# Side-chain swaps in a minibinder against the rice SWI3C SWIRM domain

The target is the SWIRM domain of the SWI/SNF complex subunit SWI3C homolog from Oryza sativa subsp. japonica.

Target sequence: HVVPKHSDWFSPGIVHRLERQVVPQFFSGKSPGNTPEKYMLLRNKVIAKYLENPSKRLAFAECQGLVANTAELYDLSRIVRFLDTWGIINYLASGSVHRG

Starting binder sequence: SPEEEAILDLAFQIFVYIIAKRILAELLREGKASKKKIKRAKELIMFTYRKILRRILKIELDKMLEIAKKLFDEEELKLIEKAYRKVKREAQ

All structures and outcomes here come from computed predictions, not from measurements of affinity.

## 1. Binder positions 8 and 71

The first step swaps Leu8 to Gln and Leu71 to Tyr in the starting template. Leu8 rests against target Arg81, while Leu71 forms backbone hydrogen bonds with target Tyr74 and Arg78. The modelled interaction gets much weaker. Gln8 hydrogen-bonds to Arg81 and Tyr71 lies against Tyr74, but salt bridges from binder Glu5 and Asp9 to target Arg81 and Arg57, respectively, disappear, which may outweigh the gains.

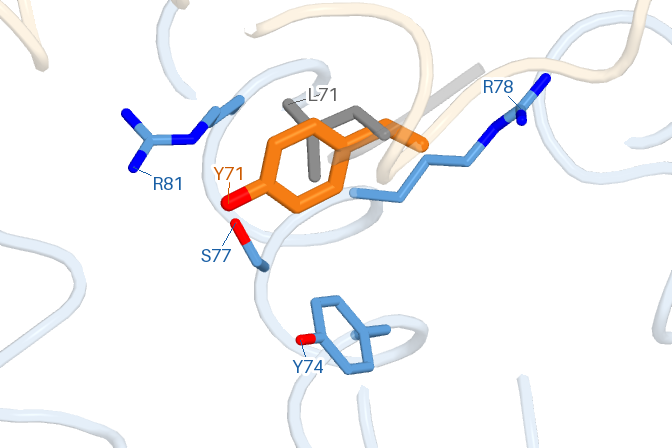
Leu71 to Tyr near target Tyr74, Ser77, Arg78 and Arg81, with the old side chain gray, the new one orange and target residues blue. In every panel, a dashed line is a polar contact in that particular model; the text counts only contacts that most of the models share.

## 2. Binder positions 15 and 51

Phe15 to Ile is paired with Lys51 to Asn. The phenylalanine contacts target Val22, and the lysine grazes target His98 and Arg99. The predicted effect is strongly negative. The binder cannot be placed reliably, so no contacts are available to explain the result.

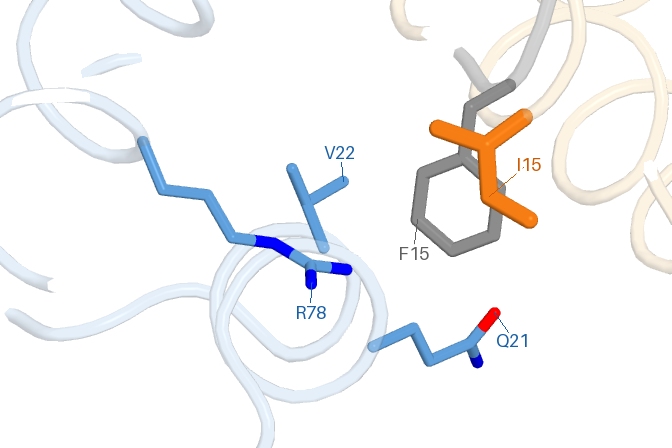
Phe15 to Ile beside target Gln21, Val22 and Arg78.

## 3. Binder positions 15 and 19

Phe15 to Ile now accompanies Ile19 to Met. Both old residues touch target Val22, and Ile19 also meets target Leu18 and Gln21. This variant scores far below the template. The Val22 contacts survive, but neither Met19 nor binder Leu44 reaches Leu18. Poorer hydrophobic coverage may be responsible; Ile15, shared with step 2, is also suspect, though never tested alone.

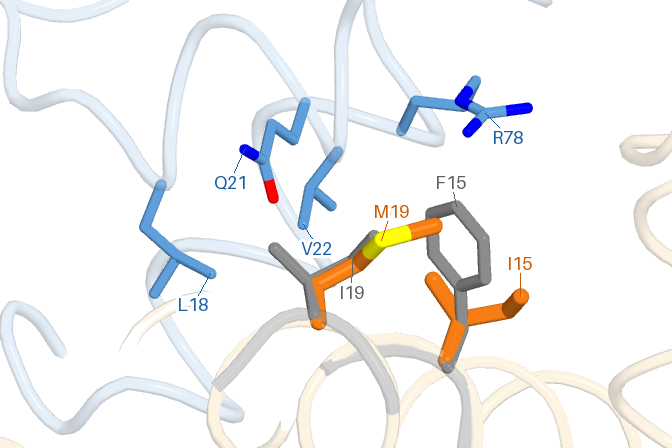
Ile19 to Met and Phe15 to Ile with target Leu18, Gln21, Val22 and Arg78.

## 4. Binder positions 44 and 55

The second helix receives Leu44 to Ala and Arg55 to Asn. Leu44 sits against target His6, Leu18 and Trp86, whereas Arg55 only brushes target Val97. The modelled interface improves, and both swaps enter the template.

Ala44 retains His6 and Trp86, and Asn55 has no lasting partner. Binder Val16 and Ala20 now reach Trp86, and binder Phe47 reaches target Pro4. The smaller residue at 44 may let both helices settle around the tryptophan, although the two swaps are not separated.

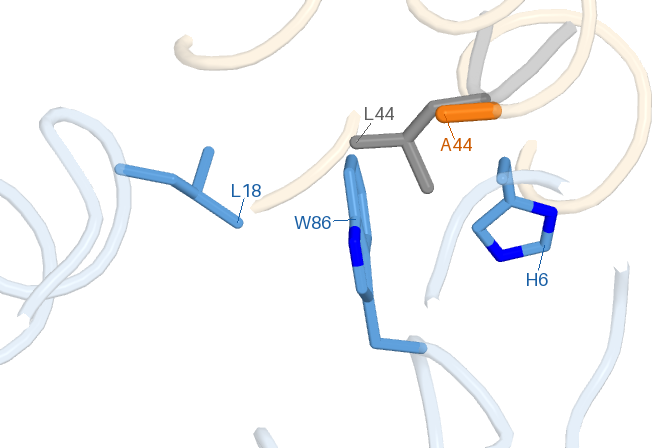
Leu44 to Ala among target His6, Leu18 and Trp86.

## 5. Binder positions 19 and 47

This step combines Ile19 to Ser with Phe47 to Thr. Ile19 covers target Leu18, Gln21 and Val22, and Phe47 spans target Pro4, His6, Trp86, Gly87 and Tyr91. The pair is predicted to be very harmful. No dependable pose emerges, plausibly because small polar side chains strip hydrophobic packing from two patches at once.

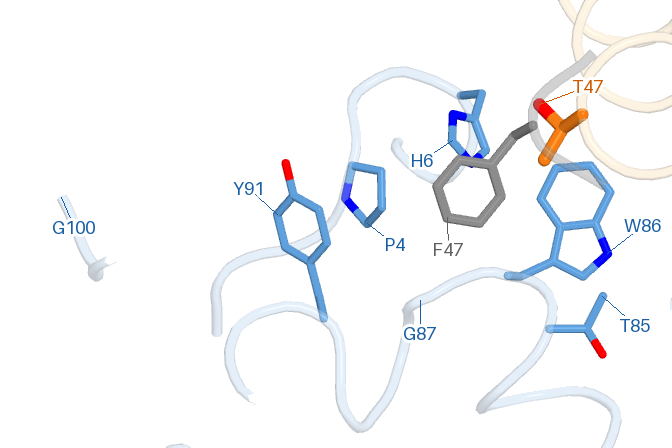
Phe47 to Thr with target residues including Pro4, His6, Trp86 and Tyr91.

## 6. Binder position 12

Phe12 to Met changes a first-helix residue lodged among target Val22, Arg78, Arg81 and Phe82. The modelled interaction gets stronger, and Met12 is carried forward. Methionine keeps the same partners, while binder Leu71 gains target Ser77 and binder Glu30 loses its salt bridge to target Arg17. A flexible hydrophobic chain probably fits this site more comfortably than a rigid ring.

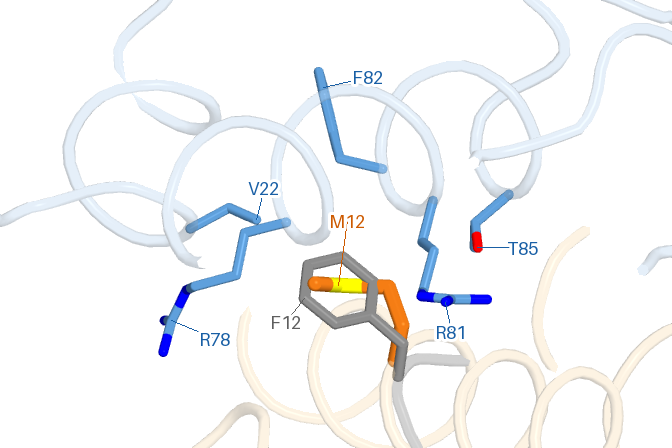
Phe12 to Met among target Val22, Arg78, Arg81, Phe82 and Thr85.

## 7. Binder positions 40 and 72

The swaps are Arg40 to His and Phe72 to Glu. Arg40 forms a salt bridge with target Asp8 and hydrogen-bonds to the backbone of target Lys5; Phe72, in a loop, leans on target Arg78. The modelled interface deteriorates sharply. His40 touches target His6 instead, and Glu72 finds no stable contact, despite a charge complementary to Arg78. Lost packing at 72 could be the cost, but this step alone cannot apportion it.

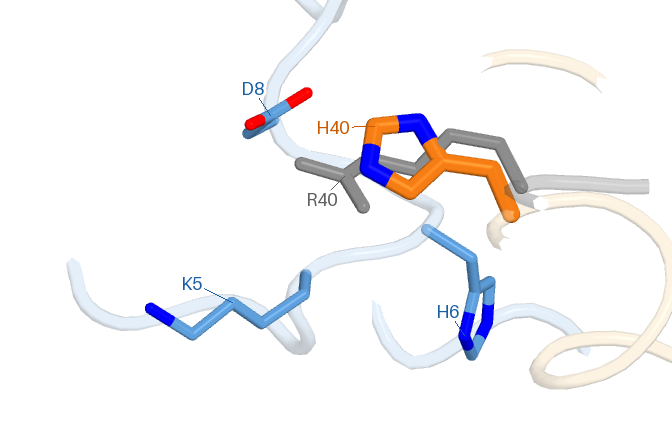
Arg40 to His near target Lys5, His6 and Asp8.

## 8. Binder position 39

Lys39 to Glu reverses a second-helix charge that has no persistent target contact. The swap is predicted to be harmless but brings no advantage, so the template stands. Glu39 is equally unengaged, which probably explains the indifference.

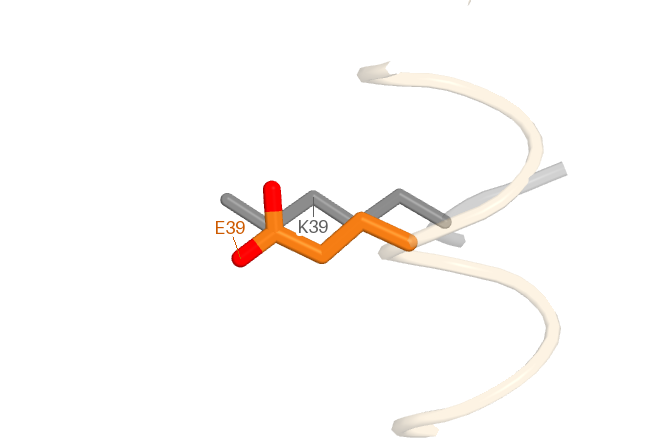
Lys39 to Glu, with no target residue near enough to draw.

## 9. Binder position 48

Thr48 to Trp enlarges a second-helix residue that only skims target Thr85 and Trp86. The predicted effect is large and negative. Trp48 presses against both and against target His98, but binder Met12 loses target Val22 and Arg78, and binder Gln13 loses Thr85. The bulky ring seems to gain local contact by displacing the first helix.

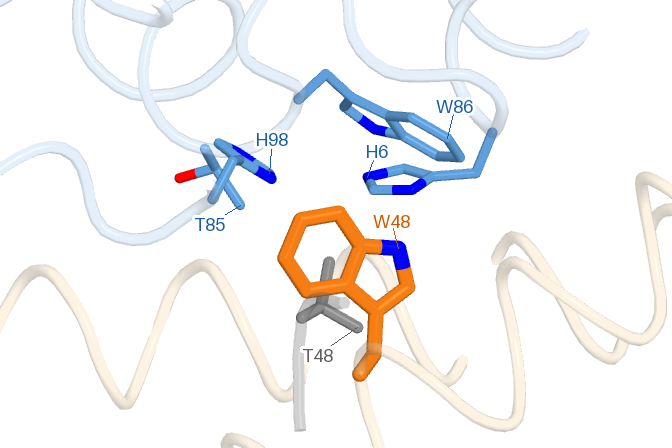
Thr48 to Trp beside target His6, Thr85, Trp86 and His98.

## 10. Binder position 47

Phe47 to Leu replaces the ring lying across target Pro4, His6, Trp86, Gly87 and Tyr91. The variant scores about level with the template and is not retained. Leu47 keeps only His6, so the ring's wider reach appears dispensable, though new hydrogen bonds from binder Arg54 to target His98 may compensate.

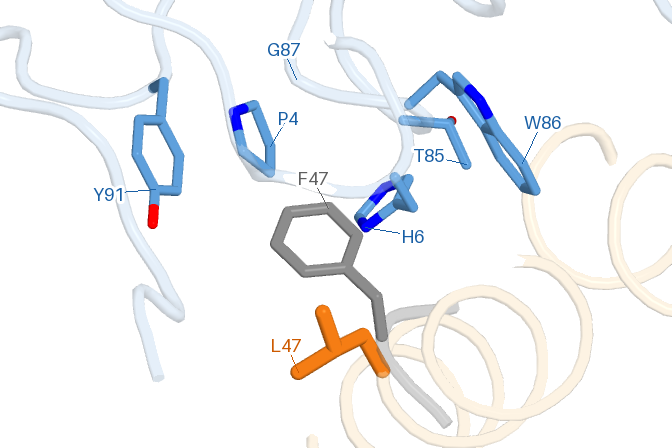
Phe47 to Leu with target Pro4, His6, Thr85, Trp86, Gly87 and Tyr91.

## 11. Binder positions 15 and 40

Phe15 to Tyr alters a contact with target Val22, and Arg40 to Asn alters those with target Lys5 and Asp8. The modelled interaction is essentially unchanged, and the template stays. Tyr15 makes only glancing contacts, while Asn40 meets target His6. Binder Lys36 takes over the salt bridge to Asp8, perhaps cushioning the loss of arginine.

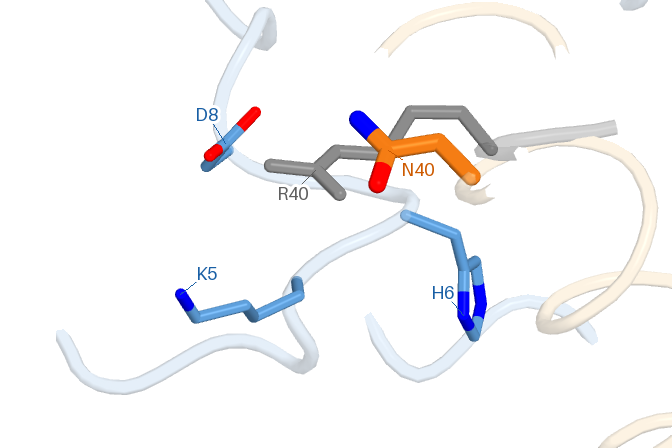
Arg40 to Asn near target Lys5, His6 and Asp8.

## 12. Binder position 15

Phe15 to His changes the ring beside target Val22 on its own. The predicted effect is neutral, and Phe15 remains. His15 trades the hydrophobic contact for a hydrogen bond to target Arg78. Given the tyrosine and isoleucine variants, this position may accommodate flat rings more readily than a branched aliphatic chain.

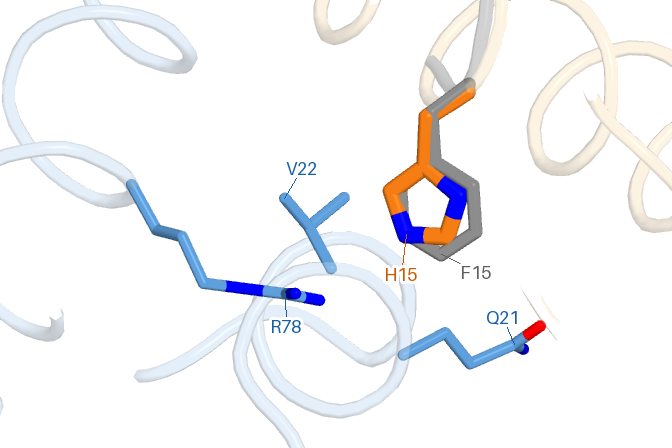
Phe15 to His beside target Gln21, Val22 and Arg78.

## 13. Binder positions 40 and 72

Arg40 to Tyr comes with Phe72 to Ile. The arginine engages target Lys5 and Asp8, and the phenylalanine target Arg78. Together the swaps are predicted to be harmless, without displacing the template. Tyr40 lies against target Lys5 and His6, and Ile72 lightly touches target Tyr74 and Arg78. Neither old residue seems essential, so step 7 more likely reflects what was introduced, perhaps the charge of Glu72.

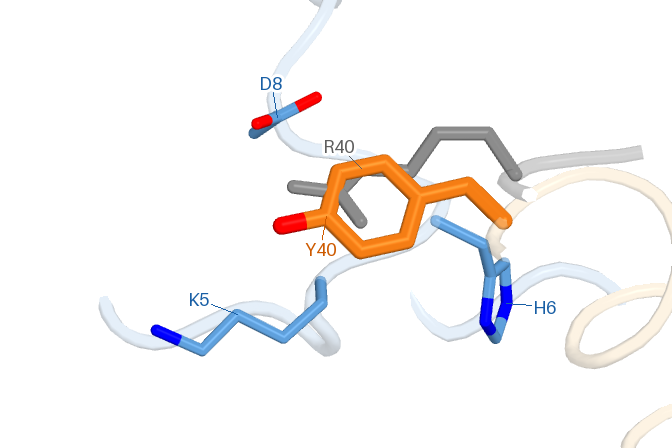
Arg40 to Tyr near target Lys5, His6 and Asp8.

## 14. Binder positions 40 and 74

Arg40 to Asn again removes the partner of target Lys5 and Asp8, now alongside Glu74 to Asp, at a fourth-helix site without steady contact. The modelled interface holds level, and neither swap is kept. Asn40 touches target His6 and Asp74 stays unengaged, suggesting that the Arg40 salt bridge adds little.

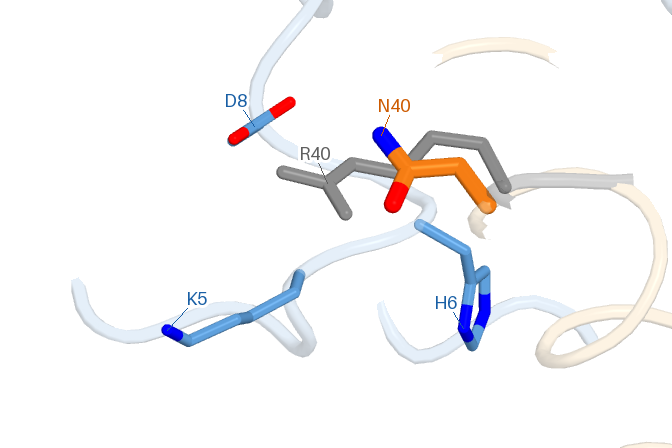
Arg40 to Asn with target Lys5, His6 and Asp8.

## 15. Binder positions 40 and 69

Here Arg40 to Asn, facing target Lys5 and Asp8, is joined by Lys69 to Arg, at a third-helix site with no regular partner. The predicted effect is negligible, leaving the template in place. Asn40 once more meets target His6, and Arg69 makes no lasting contact, consistent with two permissive positions.

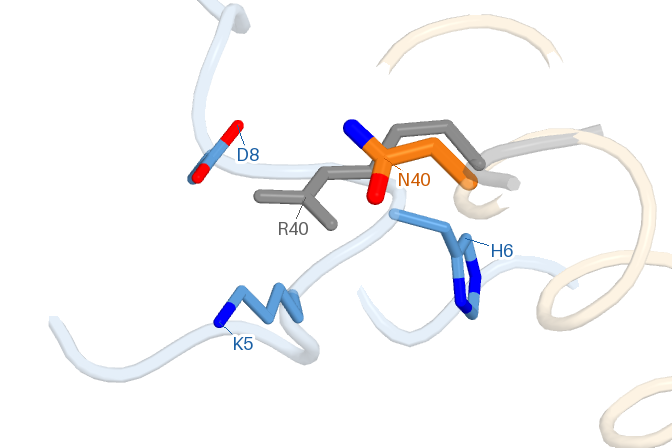
Arg40 to Asn beside target Lys5, His6 and Asp8.

## 16. Binder positions 43 and 76

Glu43 to His and Glu76 to Phe remove two acidic groups. Glu43 grazes target Lys5 and His6, while Glu76 forms a salt bridge with target Arg78. The variant scores below the template. His43 only brushes His6, and Phe76 scarcely reaches Arg78. The missing charge pair is a plausible cause, although first-helix contacts with target Arg17, Leu18 and Val22 are also lost.

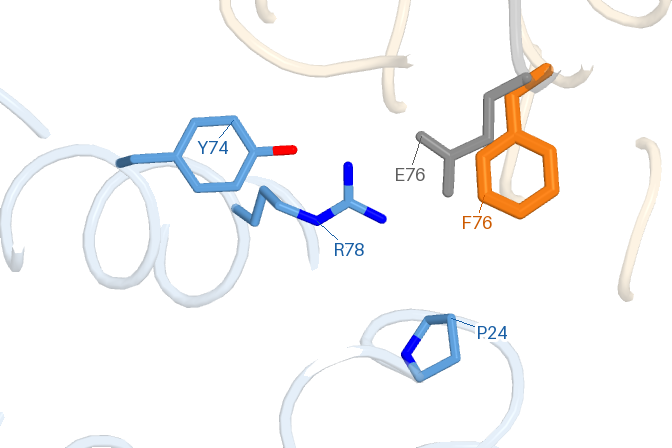
Glu76 to Phe near target Pro24, Tyr74 and Arg78.

## 17. Binder positions 13 and 47

Gln13 to Thr is combined with Phe47 to His. Gln13 rests on target Thr85, and Phe47 covers the patch around target His6 and Trp86. The modelled interaction gets weaker. Thr13 hardly reaches Thr85, His47 keeps only His6 and Trp86, and binder Asp9 loses its salt bridge to target Arg81. Since Leu47 is tolerated with less contact, histidine's polarity or the shorter residue at 13 is a likelier cause than reduced reach at 47.

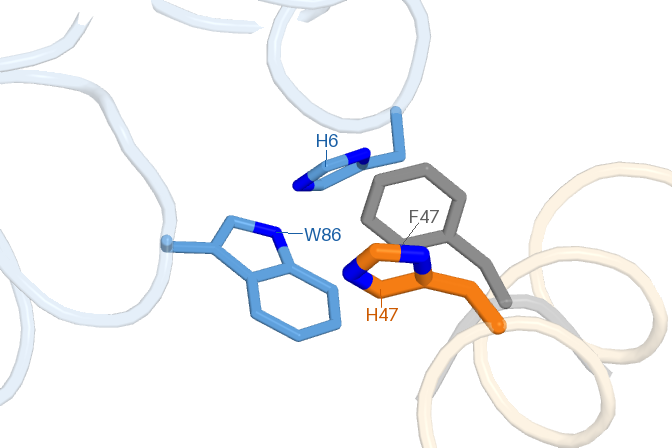
Phe47 to His with target His6 and Trp86, the old binder superimposed on the new pose.

## 18. Binder positions 8 and 16

The first helix receives Leu8 to Arg and Val16 to Ser. Leu8 contacts target Arg81, and Val16 touches target Val22, Thr85 and Trp86. The pair is predicted to be helpful, and both swaps join the template.

Ser16 sits against Trp86 and hydrogen-bonds to it. Arg8 still lies along Arg81, despite their like charges. A small hydroxyl group satisfying the tryptophan's hydrogen-bonding need could explain the gain, but neither swap is tested alone.

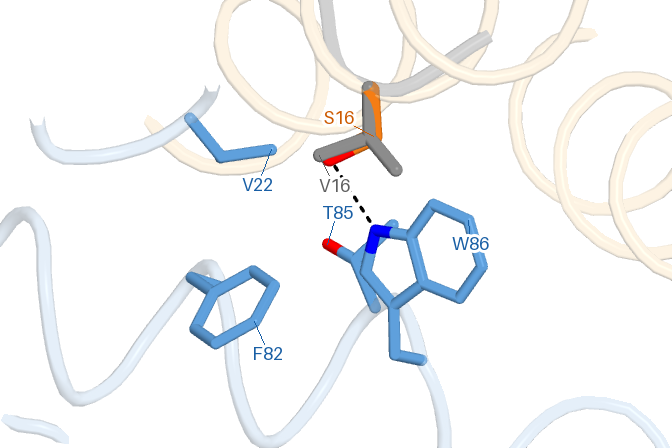
Val16 to Ser among target Val22, Phe82, Thr85 and Trp86.

## 19. Binder positions 16 and 19

Ser16 to Trp replaces the hydrogen-bond partner of target Trp86, and Ile19 to Asp replaces a contact with target Gln21 and Val22. This variant scores far below the template. Its placement is too uncertain to assign contacts; crowding at 16 and a charge against hydrophobic surface at 19 are both reasonable suspects.

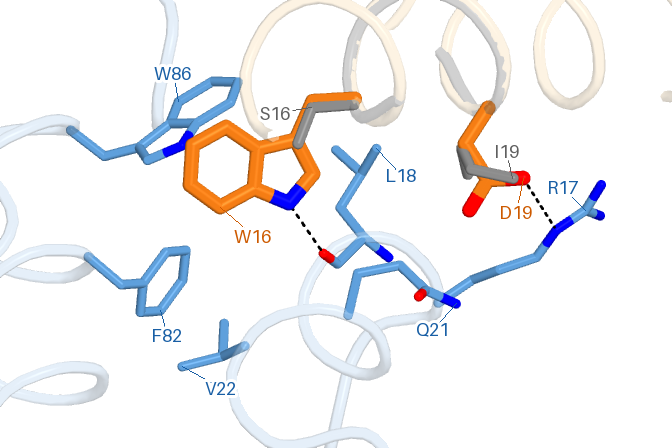
Ser16 to Trp and Ile19 to Asp near target Leu18, Gln21, Val22 and Trp86, the old binder superimposed on the new pose.

## The resulting design and the target's preferences

The best design is that of step 18, which scores far above the start and has a confidently predicted interface. It carries Leu8 to Arg, Phe12 to Met, Val16 to Ser, Leu44 to Ala and Arg55 to Asn.

Final binder sequence: SPEEEAIRDLAMQIFSYIIAKRILAELLREGKASKKKIKRAKEAIMFTYRKILRNILKIELDKMLEIAKKLFDEEELKLIEKAYRKVKREAQ

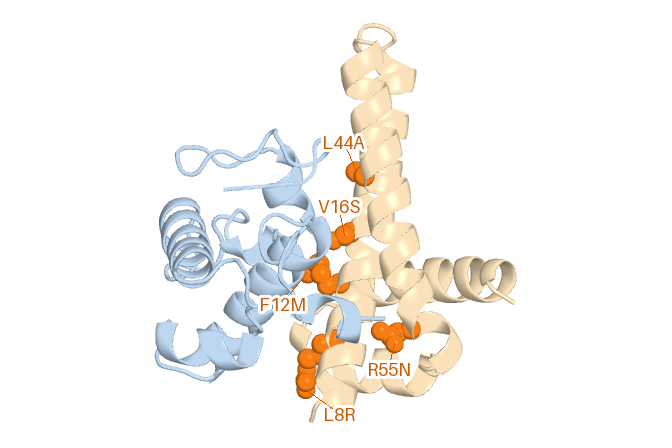
The final complex, with the target pale blue, the binder pale orange and side chains that differ from the start as orange spheres.

The predictions favor a first helix that fits closely along target Leu18, Val22 and Phe82, with flexible methionine at binder position 12, a ring at 15 and isoleucine retained at 19. Around target Trp86 they favor small binder residues, namely Ser16, Ala20 and Ala44, although the swaps at 16 and 44 each come with a companion. Position 47 accepts either phenylalanine or leucine as its hydrophobic side chain.

The favored design also keeps binder Glu5, Asp9, Glu26 and Glu76 opposite the target's arginines, whereas binder positions 39, 40, 69 and 74 appear to allow variation. The clearest thing to avoid is tryptophan's bulk at 48. On the less direct evidence of paired swaps, the predictions also disfavor isoleucine at 15, polar residues at 19 or 47, tryptophan at 16, glutamate at 72 and removal of the acid at 76.